The target is a protein from Clostridia annotated as a Xaa-His dipeptidase, and the sequence shown may be only one domain of it.

Target sequence: MGRKSVDEIIEGNLTQVISMLKDGCKDKEIIEFLGISRSAWKAKKNNNSKLKQAIDEVKEARNEQVEDALFKCAKGYHYYEEVATKVKEEVEGENGTVLVKEDVKISLVKKYKGPDVVAIRYWLNNRKKAQWKDDPNKVENDKKVLKLKEKEIESKVII

The site is mostly helical and mixes charged side chains with nonpolar patches. The binder is an 82-residue miniprotein that meets it with its first two helices.

Starting binder: QSREERLIDMTEIMVRLIAAHKDQFSKDQLENLIDALEIIKKVVEFWEDEAEDDEEFAEKIKETIEMLEDLIKRLKELRDSQ

Here is the predicted structure of the unmutated complex.
């Protein structure tokens, strides 16, 4: 096989390189797979447009993973409580008469515990790109609100 | 501030909130939190490789990884004690 340029090596193996990037392989592993120098790899991350696009896509997917995991952490504070409720039902008896039946119905009521409401609101606000871009003071203020809420929750613990 | 930096700040806040309530979680909630935090830790570890040219961000990442490891360890201990 003839001598190939670094661009040809990377682009000819791009599908596997993307898979390795998605699997979290270190640069060392990718360099060894491709058979190129570390300095060549570093340069091509910046100046090979196909590689740069692949890296950027993996980076955005990872950012989405963190955002989704943070949301799951916030949502993990929800729980369901069984609530027994006495109900009266009218049922049709013989000959069209109306009977009143009392029963107990178990309902699941969704409740929030701890700081999950504050965390969910912070998460939802930060997913709105305009709020991240337009108000750096809001980000700092939201951090302060979360820290104050953390302290408030800690102070509610009864010894 | 980059998106990664914002997500690191959010992660730090979330870790502190979870730690503040660690004794209030059911076994199922602990498992869900552990799974989510391990995903975050894995991605943050990938960012460590990308941050080698930014000493301030690299230090923040290392601190965040340590916070995540400590919290995950504590949550697993609580889960296993139930």
């Amino acid at each position: 096989m003839g001598r190939k340029s670094v661009d040809e090596i990377i682009e000819g193996n791009l599908t596997q390189v993307i898979s390795m990037l998605k699997d979290g392989c270190k640069d060392k592993e990718i360099i060894e797979f491709l058979g190129i120098s570390r300095s060549a790899w570093k340069a091509k991350k910046n100046n090979n447009s196909k590689l740069k696009q692949a890296i950027d896509e993996v980076k955005e997917a990872r950012n989405e993973q963190v955002e989704d995991a943070l949301f799951k952490c916030a949502k993990g504070y929800h729980y369901y409580e069984e609530v027994a409720t006495k109900v009266k039902e009218e049922v049709e008896g013989e000959n069209g008469t109306v009977l009143v039946k009392e029963d107990v119905k178990i309902s699941l009521v969704k409740k929030y515990k701890g700081p999950d409401v504050v965390a969910i609101r912070y998460w939802l606000n930060n997913r709105k790109k305009a709020q991240w871009k337009d108000d750096p003071n809001k980000v700092e203020n939201d951090k302060k609100v979360l820290k104050l809420k953390e302290k408030e929750i800690e102070s509610k613990v009864i010894i | 501030q980059s998106r990664e930096e914002r997500l690191i700040d959010m992660t730090e806040i979330m870790v502190r909130l979870i730690a503040a309530h660690k004794d209030q979680f059911s076994k199922d909630q602990l498992e869900n939190l552990i799974d989510a935090l391990e995903i975050i830790k894995k991605v943050v570890e990938f960012w460590e490789d990308e941050a080698e040219d930014d000493e301030e961000f690299a230090e923040k990442i290392k601190e965040t990884i340590e916070m995540l490891e400590d919290l995950i360890k504590r949550l697993k201990e609580l889960r296993d004690s139930q």

Every structure and binding outcome here comes from computation, and none has been measured. Each mutant is built on the current lead, initially the starting binder, and compared with it. Residues belong to the binder unless marked as the target's.

## Mutant 1

Is the mutant with R3→Y, M10→R, F46→L and E52→D a stronger or weaker binder than the current lead?

Prediction: Weaker, so the lead stays. In helix 1, Y3 hydrogen-bonds to target E67 but loses arginine's salt bridges to target E60 and E67. R10 gives up methionine's packing against target L70, W123 and W132, a greasy patch that probably suits a charge poorly. L46 keeps its neighbours, and D52 moves a salt bridge from target K42 to R38.

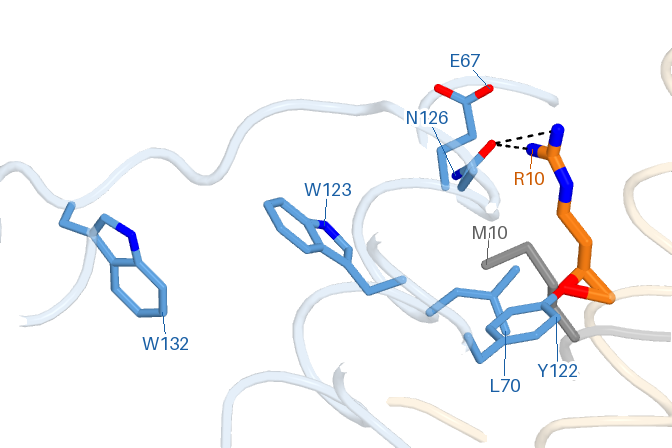
M10→R near target L70, Y122 and W123, with the old side chain gray, the new one orange and target residues blue. These views use one predicted model apiece and draw its polar contacts as dashes; the text goes by what most predictions agree on, which may be fewer bonds.

## Mutant 2

Relative to the current lead, do E4→W, L17→E and F25→Y give a tighter or looser binder?

Prediction: Much looser, and the lead is unchanged. E4 hydrogen-bonds to target N63 in the lead, L17 rests against target E150, and loop residue F25 has no lasting contact. A glutamate at 17 might repel target E150, but the mutant cannot be placed reliably, so this is conjecture.

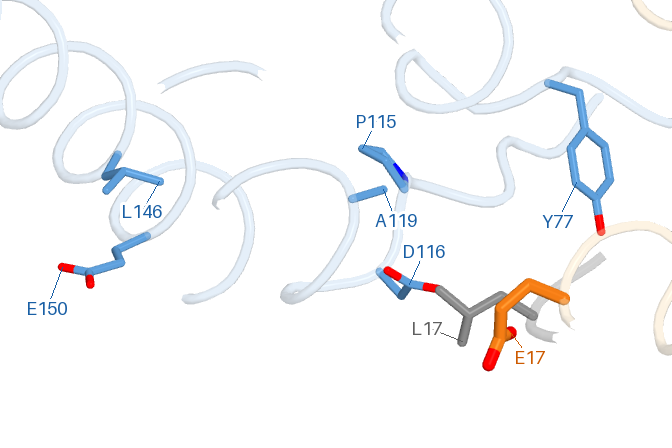
L17→E with target D116, A119, L146 and E150.

## Mutant 3

Would dropping the mutant with L7→T, A20→N, L33→G and I39→P mean missing a better binder?

Prediction: No, binding declines sharply, and it is dropped. The lead's L7 lies against target N63, V66 and E67, L33 against target C73, and I39 against target A69, while A20 is free. No trustworthy complex emerges for the mutant. Glycine and proline both tend to destabilize helices, so helix 2 may be damaged.

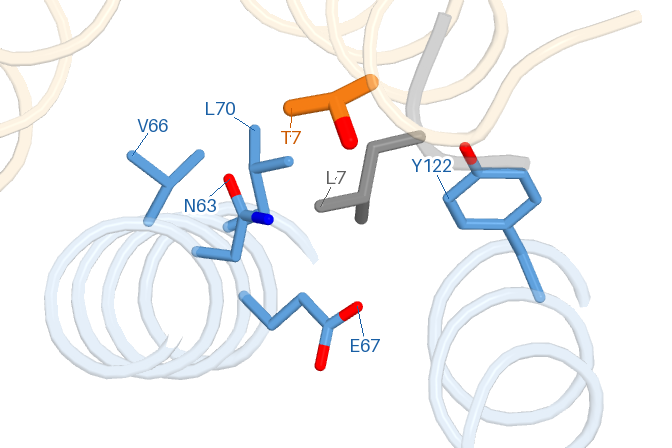
L7→T with target N63, V66, E67 and L70.

## Mutant 4

Is binding preserved with V43→N, F46→W and E50→Q?

Prediction: Preserved and improved, making this the current lead. All three sit in helix 2. N43 keeps valine's packing and adds hydrogen bonds to target R62 and Q65. The larger W46 extends beyond target G24 and R62 to V58 and K59, and hydrogen-bonds to the backbone of target C25. Where E50 only grazes the surface, neutral Q50 hydrogen-bonds to target D27 and K45. Any of these gains could contribute.

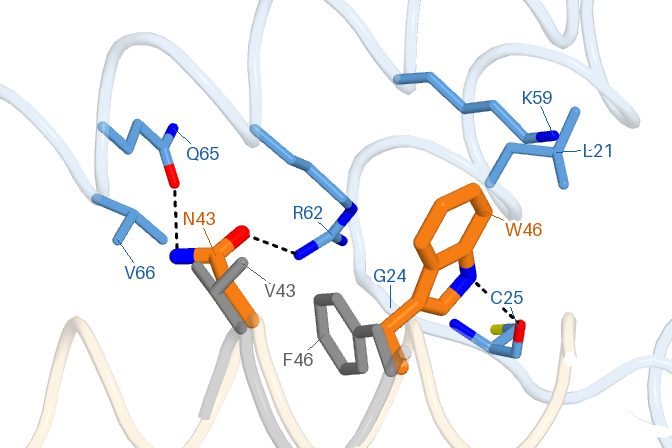
F46→W and V43→N with target G24, C25, K59, R62 and Q65.

## Mutant 5

How do I13→S, L17→F, A19→K and D53→S affect binding strength?

Prediction: It is about unchanged, so the lead stays. S13 loses contact with target L146, and S53 loses a salt bridge to target K42. F17 leaves target A119 and L146 for K113, G114 and P115, while position 19 remains out of contact. New contacts, including H21 with target Y77, may offset the losses.

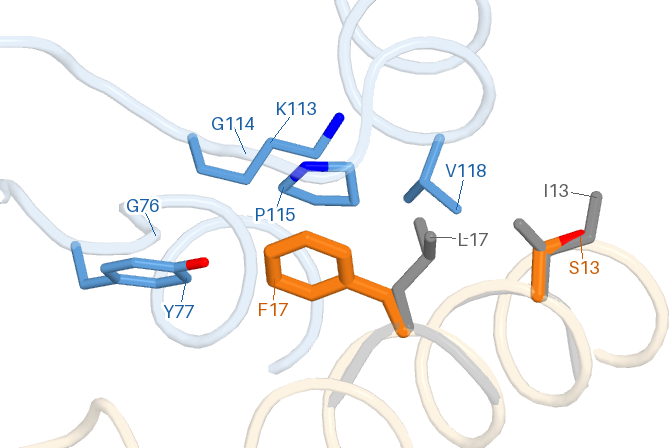
L17→F and I13→S near target K113, G114 and P115, with the old binder laid onto the new pose.

## Mutant 6

Is the mutant with Q24→K, Q29→L, N43→E and Q50→H a stronger or weaker binder than the current lead?

Prediction: Far weaker, and it is discarded. The binder shifts position. Residues 24 and 29 lose their hydrogen bonds with target K113, and H50 only brushes target D27. E43 forms a salt bridge to target R62 but loses the hydrogen bond to target Q65. One new charge pair apparently cannot make up for the broken polar network.

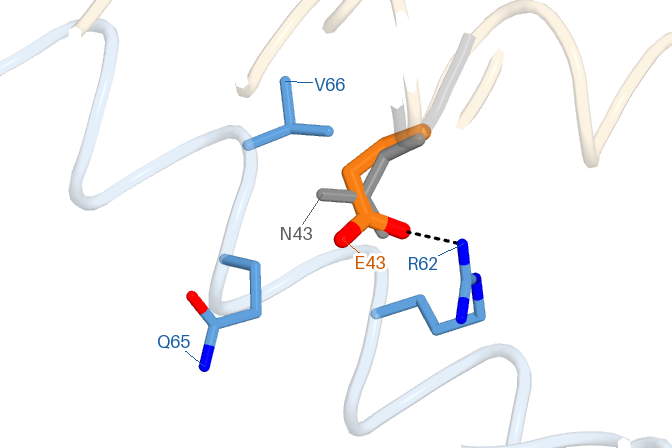
N43→E with target R62, Q65 and V66.

## Mutant 7

Do I13→M, L33→F and E45→D make the current lead a tighter or looser binder?

Prediction: Neither, so the lead is kept. M13 loses target L146, and F33 sits against target C73 as leucine does. D45 gains a salt bridge to target K26, where glutamate has no steady partner. That gain may be balanced by lost packing, including L37 against target C73.

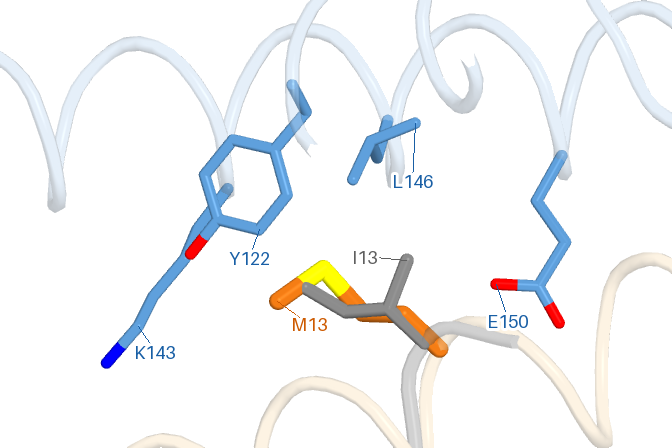
I13→M with target Y122, K143, L146 and E150.

## Mutant 8

Would setting aside the mutant with T11→A, I13→Q and W46→F cost us a better binder?

Prediction: No, binding declines, and it is set aside. Position 11 is marginal before and after, and Q13 loses target L146. F46 retains target V58 and R62 but loses G24, K59 and the hydrogen bond to C25. Since losing target L146 is tolerated in mutants 5 and 7, the missing indole is the likelier cause.

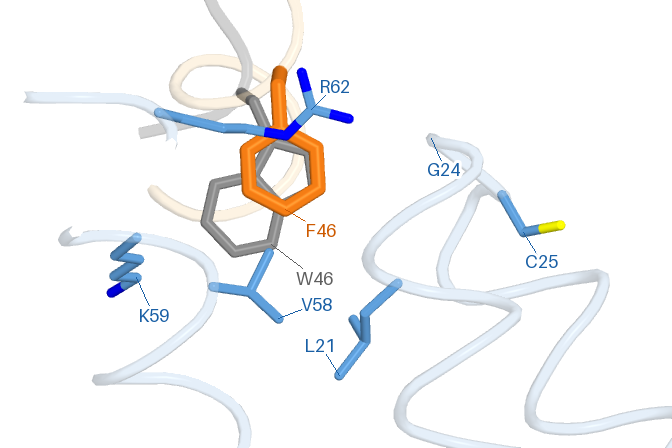
W46→F with target G24, C25, V58, K59 and R62.

## Mutant 9

Does binding survive E4→N, A20→V and Q50→R?

Prediction: It is reduced, and the lead stands. N4 hydrogen-bonds to target K59 as well as N63, and V20 fits more closely against target I153. R50 pairs with target D27 and bonds to the C25 backbone, but loses target K45. Arginine cannot accept a hydrogen bond from lysine as glutamine can, though the contacts, mostly gains, do not clearly explain the decline.

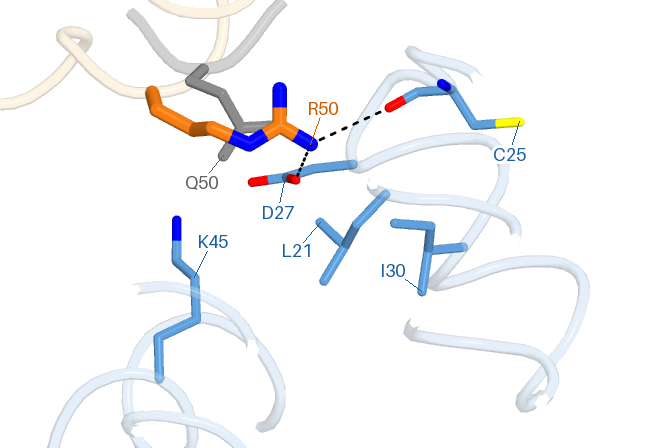
Q50→R with target C25, D27 and K45.

## Mutant 10

What is the impact of M14→A, L17→M, H21→E and W47→F on binding strength?

Prediction: It increases, and this becomes the current lead. A14 surrenders most of methionine's packing against target L70, C73 and A74. Flexible M17 keeps target A119 and exchanges L146 for V117 and I153. Position 21 remains peripheral, F47 trades target V66 for R62, and E52 gains a salt bridge to target R38. Smaller side chains may let the helices settle better, but no single cause stands out.

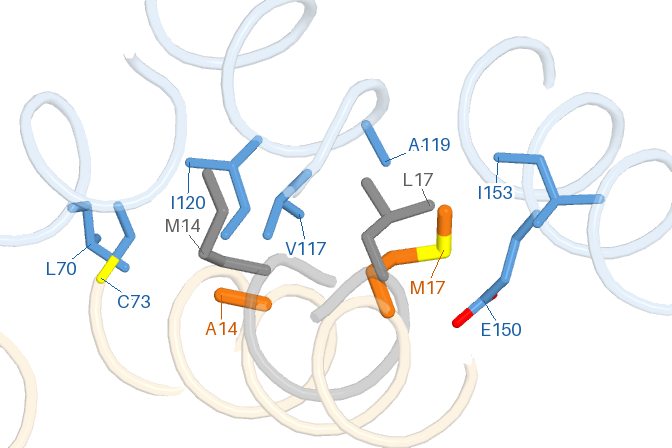
L17→M and M14→A with target L70, C73, V117, A119 and I153.

## Mutant 11

Is the mutant with L37→M, I39→V, D49→S and E52→D a stronger or weaker binder than the current lead?

Prediction: Weaker, so it is not adopted. M37 nearly loses target C73, while V39 keeps target A69. S49 moves from target K26 and D27 to G24. The shorter D52 loses its salt bridges to target R38 and K42 and lies near the like-charged target D27. Q50 loses its hydrogen bonds too, suggesting that these polar contacts depend on one another.

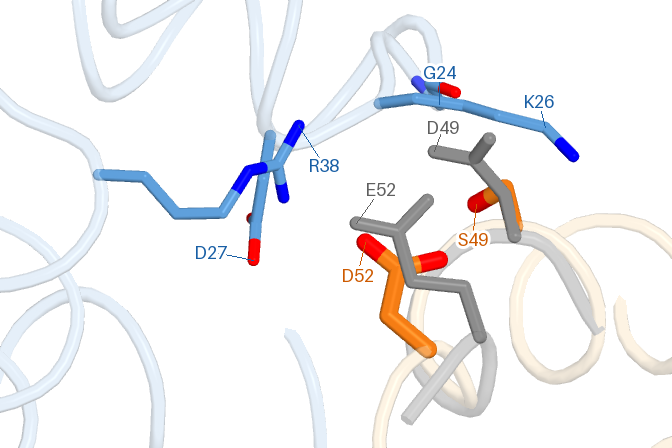
D49→S and E52→D near target G24, K26, D27 and R38, with the old binder laid onto the new pose.

## Mutant 12

Relative to the current lead, is binding tighter or looser with R3→S, Q29→R, L33→M and I40→Y?

Prediction: Far looser, and the lead remains. S3 cannot replace arginine's salt bridges to target E60, E64 and E67. Bulky Y40 loses target A69, the binder shifts, and L7 leaves target N63 and V66. M33 keeps target C73, and R29 adds hydrogen bonds to the backbone of target C73 and K75. Lost charge pairing and crowding at 40 are both plausible causes.

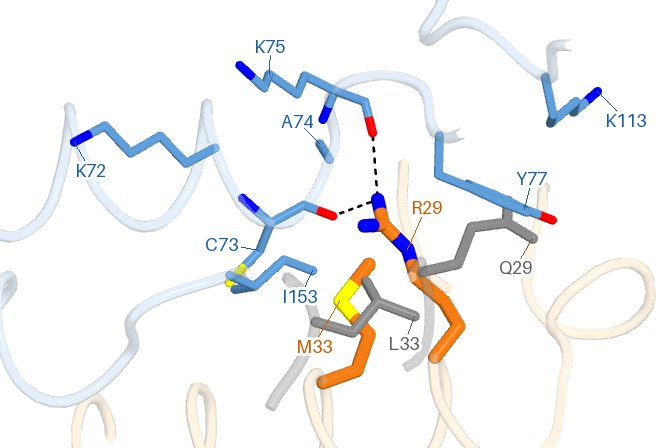
Q29→R and L33→M with target C73, K75 and Y77.

## Mutant 13

Would leaving out the mutant with R6→L, I18→T, Q24→T and L33→H mean overlooking a better binder?

Prediction: No, it binds about the same, and the lead stays. L6 loses target W123 and T18 loses target C73, while position 24 remains unengaged. H33 still meets target C73. The binder shifts, and E4 regains its hydrogen bond to target N63, so this part of the interface seems adaptable.

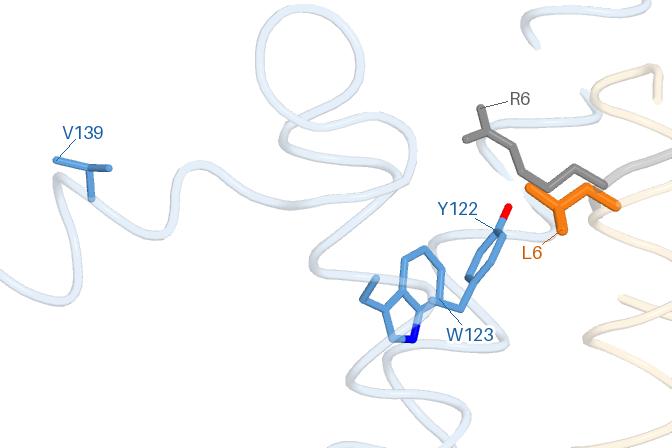
R6→L with target Y122, W123 and V139.

## Mutant 14

Is binding preserved with I13→Q, E21→N and N43→F?

Prediction: No, it falls steeply, and the mutant is discarded. Position 13 stays marginal, and N21 picks up target V117. F43 still touches target R62, Q65 and V66 but cannot form asparagine's hydrogen bonds. A36 also loses target A69, and I40 loses target V66, suggesting that the ring pushes helix 2 away.

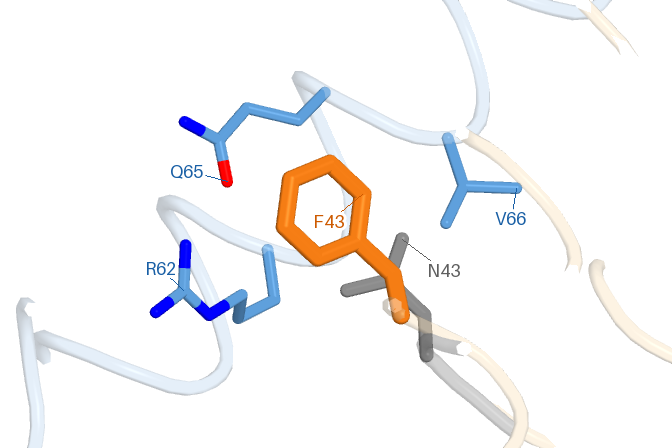
N43→F with target R62, Q65 and V66.

## Mutant 15

How does binding strength respond to E4→W, M10→V and F47→W?

Prediction: It decreases, so the lead is retained. W4 loses target K59 and scarcely reaches N63. V10 keeps target L70 but is probably too short to reach W123. W47 moves from target R62 back to V66, reversing one substitution of mutant 10, though its own share of the decline is unknown.

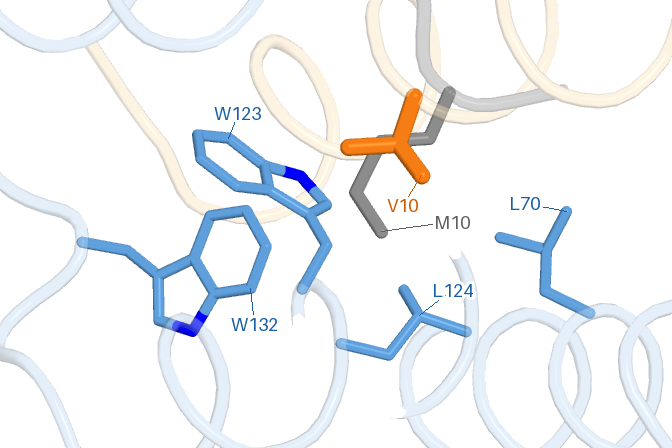
M10→V with target L70, W123, L124 and W132.

## Mutant 16

Is the mutant with R3→Y, E4→F and I13→T a stronger or weaker binder than the current lead?

Prediction: Weaker, and it is not carried forward. Y3 rests against target R127 and abandons the salt bridges to target E60, E64 and E67. F4 loses target K59 and N63, while T13 gains target I120. As in mutants 1 and 12, removing arginine from this acidic patch looks costly.

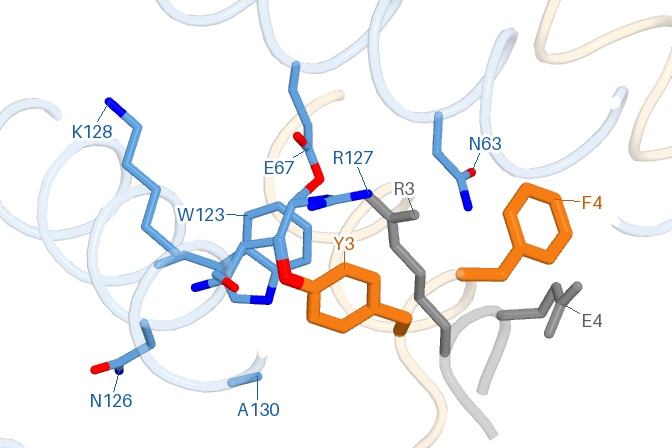
R3→Y and E4→F with target N63, E67 and R127.

## Mutant 17

Do M10→L, V44→L and E45→D give a tighter or looser binder than the current lead?

Prediction: Tighter, and it becomes the lead. L10 keeps target W123 and exchanges L70 for Y122, setting a nonpolar side chain against aromatic rings. L44 just reaches target V66, which valine does not, and D45 forms a salt bridge to target K26. That bridge also appears in mutant 7 without a net gain, so it may not account for the improvement alone.

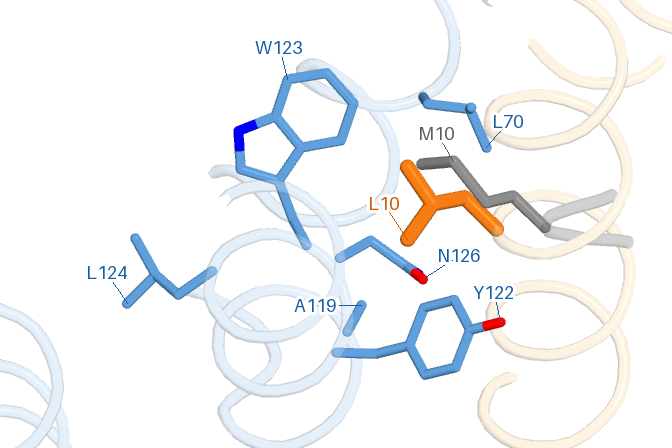
M10→L with target L70, Y122 and W123.

## What the target wants

Mutant 17 is the best design overall and is predicted to bind far better than the starting binder. It combines the substitutions of mutants 4, 10 and 17.

Final binder: QSREERLIDLTEIAVRMIAAEKDQFSKDQLENLIDALEIIKKNLDWFEDQAEDDEEFAEKIKETIEMLEDLIKRLKELRDSQ

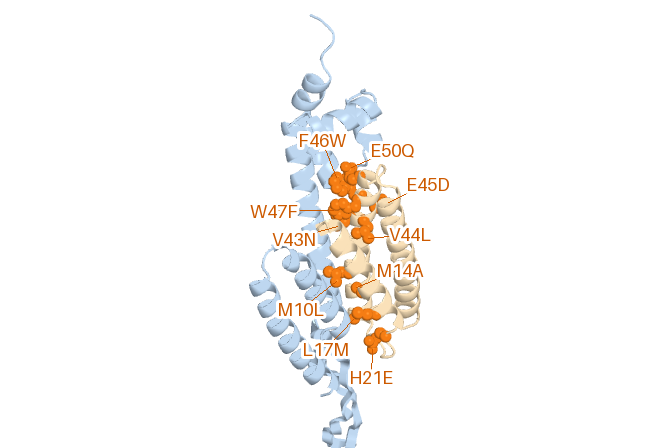
The whole final complex, with the target pale blue, the binder pale orange and side chains that differ from the start as orange spheres.

Because substitutions always come in groups, preferences at single positions are inferences. The predictions favor a nonpolar centre, with L7, A36, L37, I39 and I40 covering target V66, A69, L70 and C73. In helix 1, they favor arginine at 3 for target E60 and E67, leucine at 10 for target Y122 and W123, and methionine at 17 near target A119.

Toward the end of helix 2, they favor asparagine at 43 for target R62 and Q65, tryptophan at 46 for the hollow between target C25 and R62, and phenylalanine beside it at 47. Glutamine at 50 links target D27 and K45, while D45 and E52 pair with the target's basic K26, R38 and K42. Positions 6, 13, 18 and 33 appear more forgiving, since each changes in a mutant with no net predicted loss.

The predictions argue against removing R3, placing aromatics at 4, arginine or valine at 10, or glutamate at 17, and introducing glycine or proline into helix 2. They also disfavor bulky rings at 40 and 43, shorter side chains at 46 and 52, and trading the amides at 43 and 50 for charged residues, even when a new salt bridge results.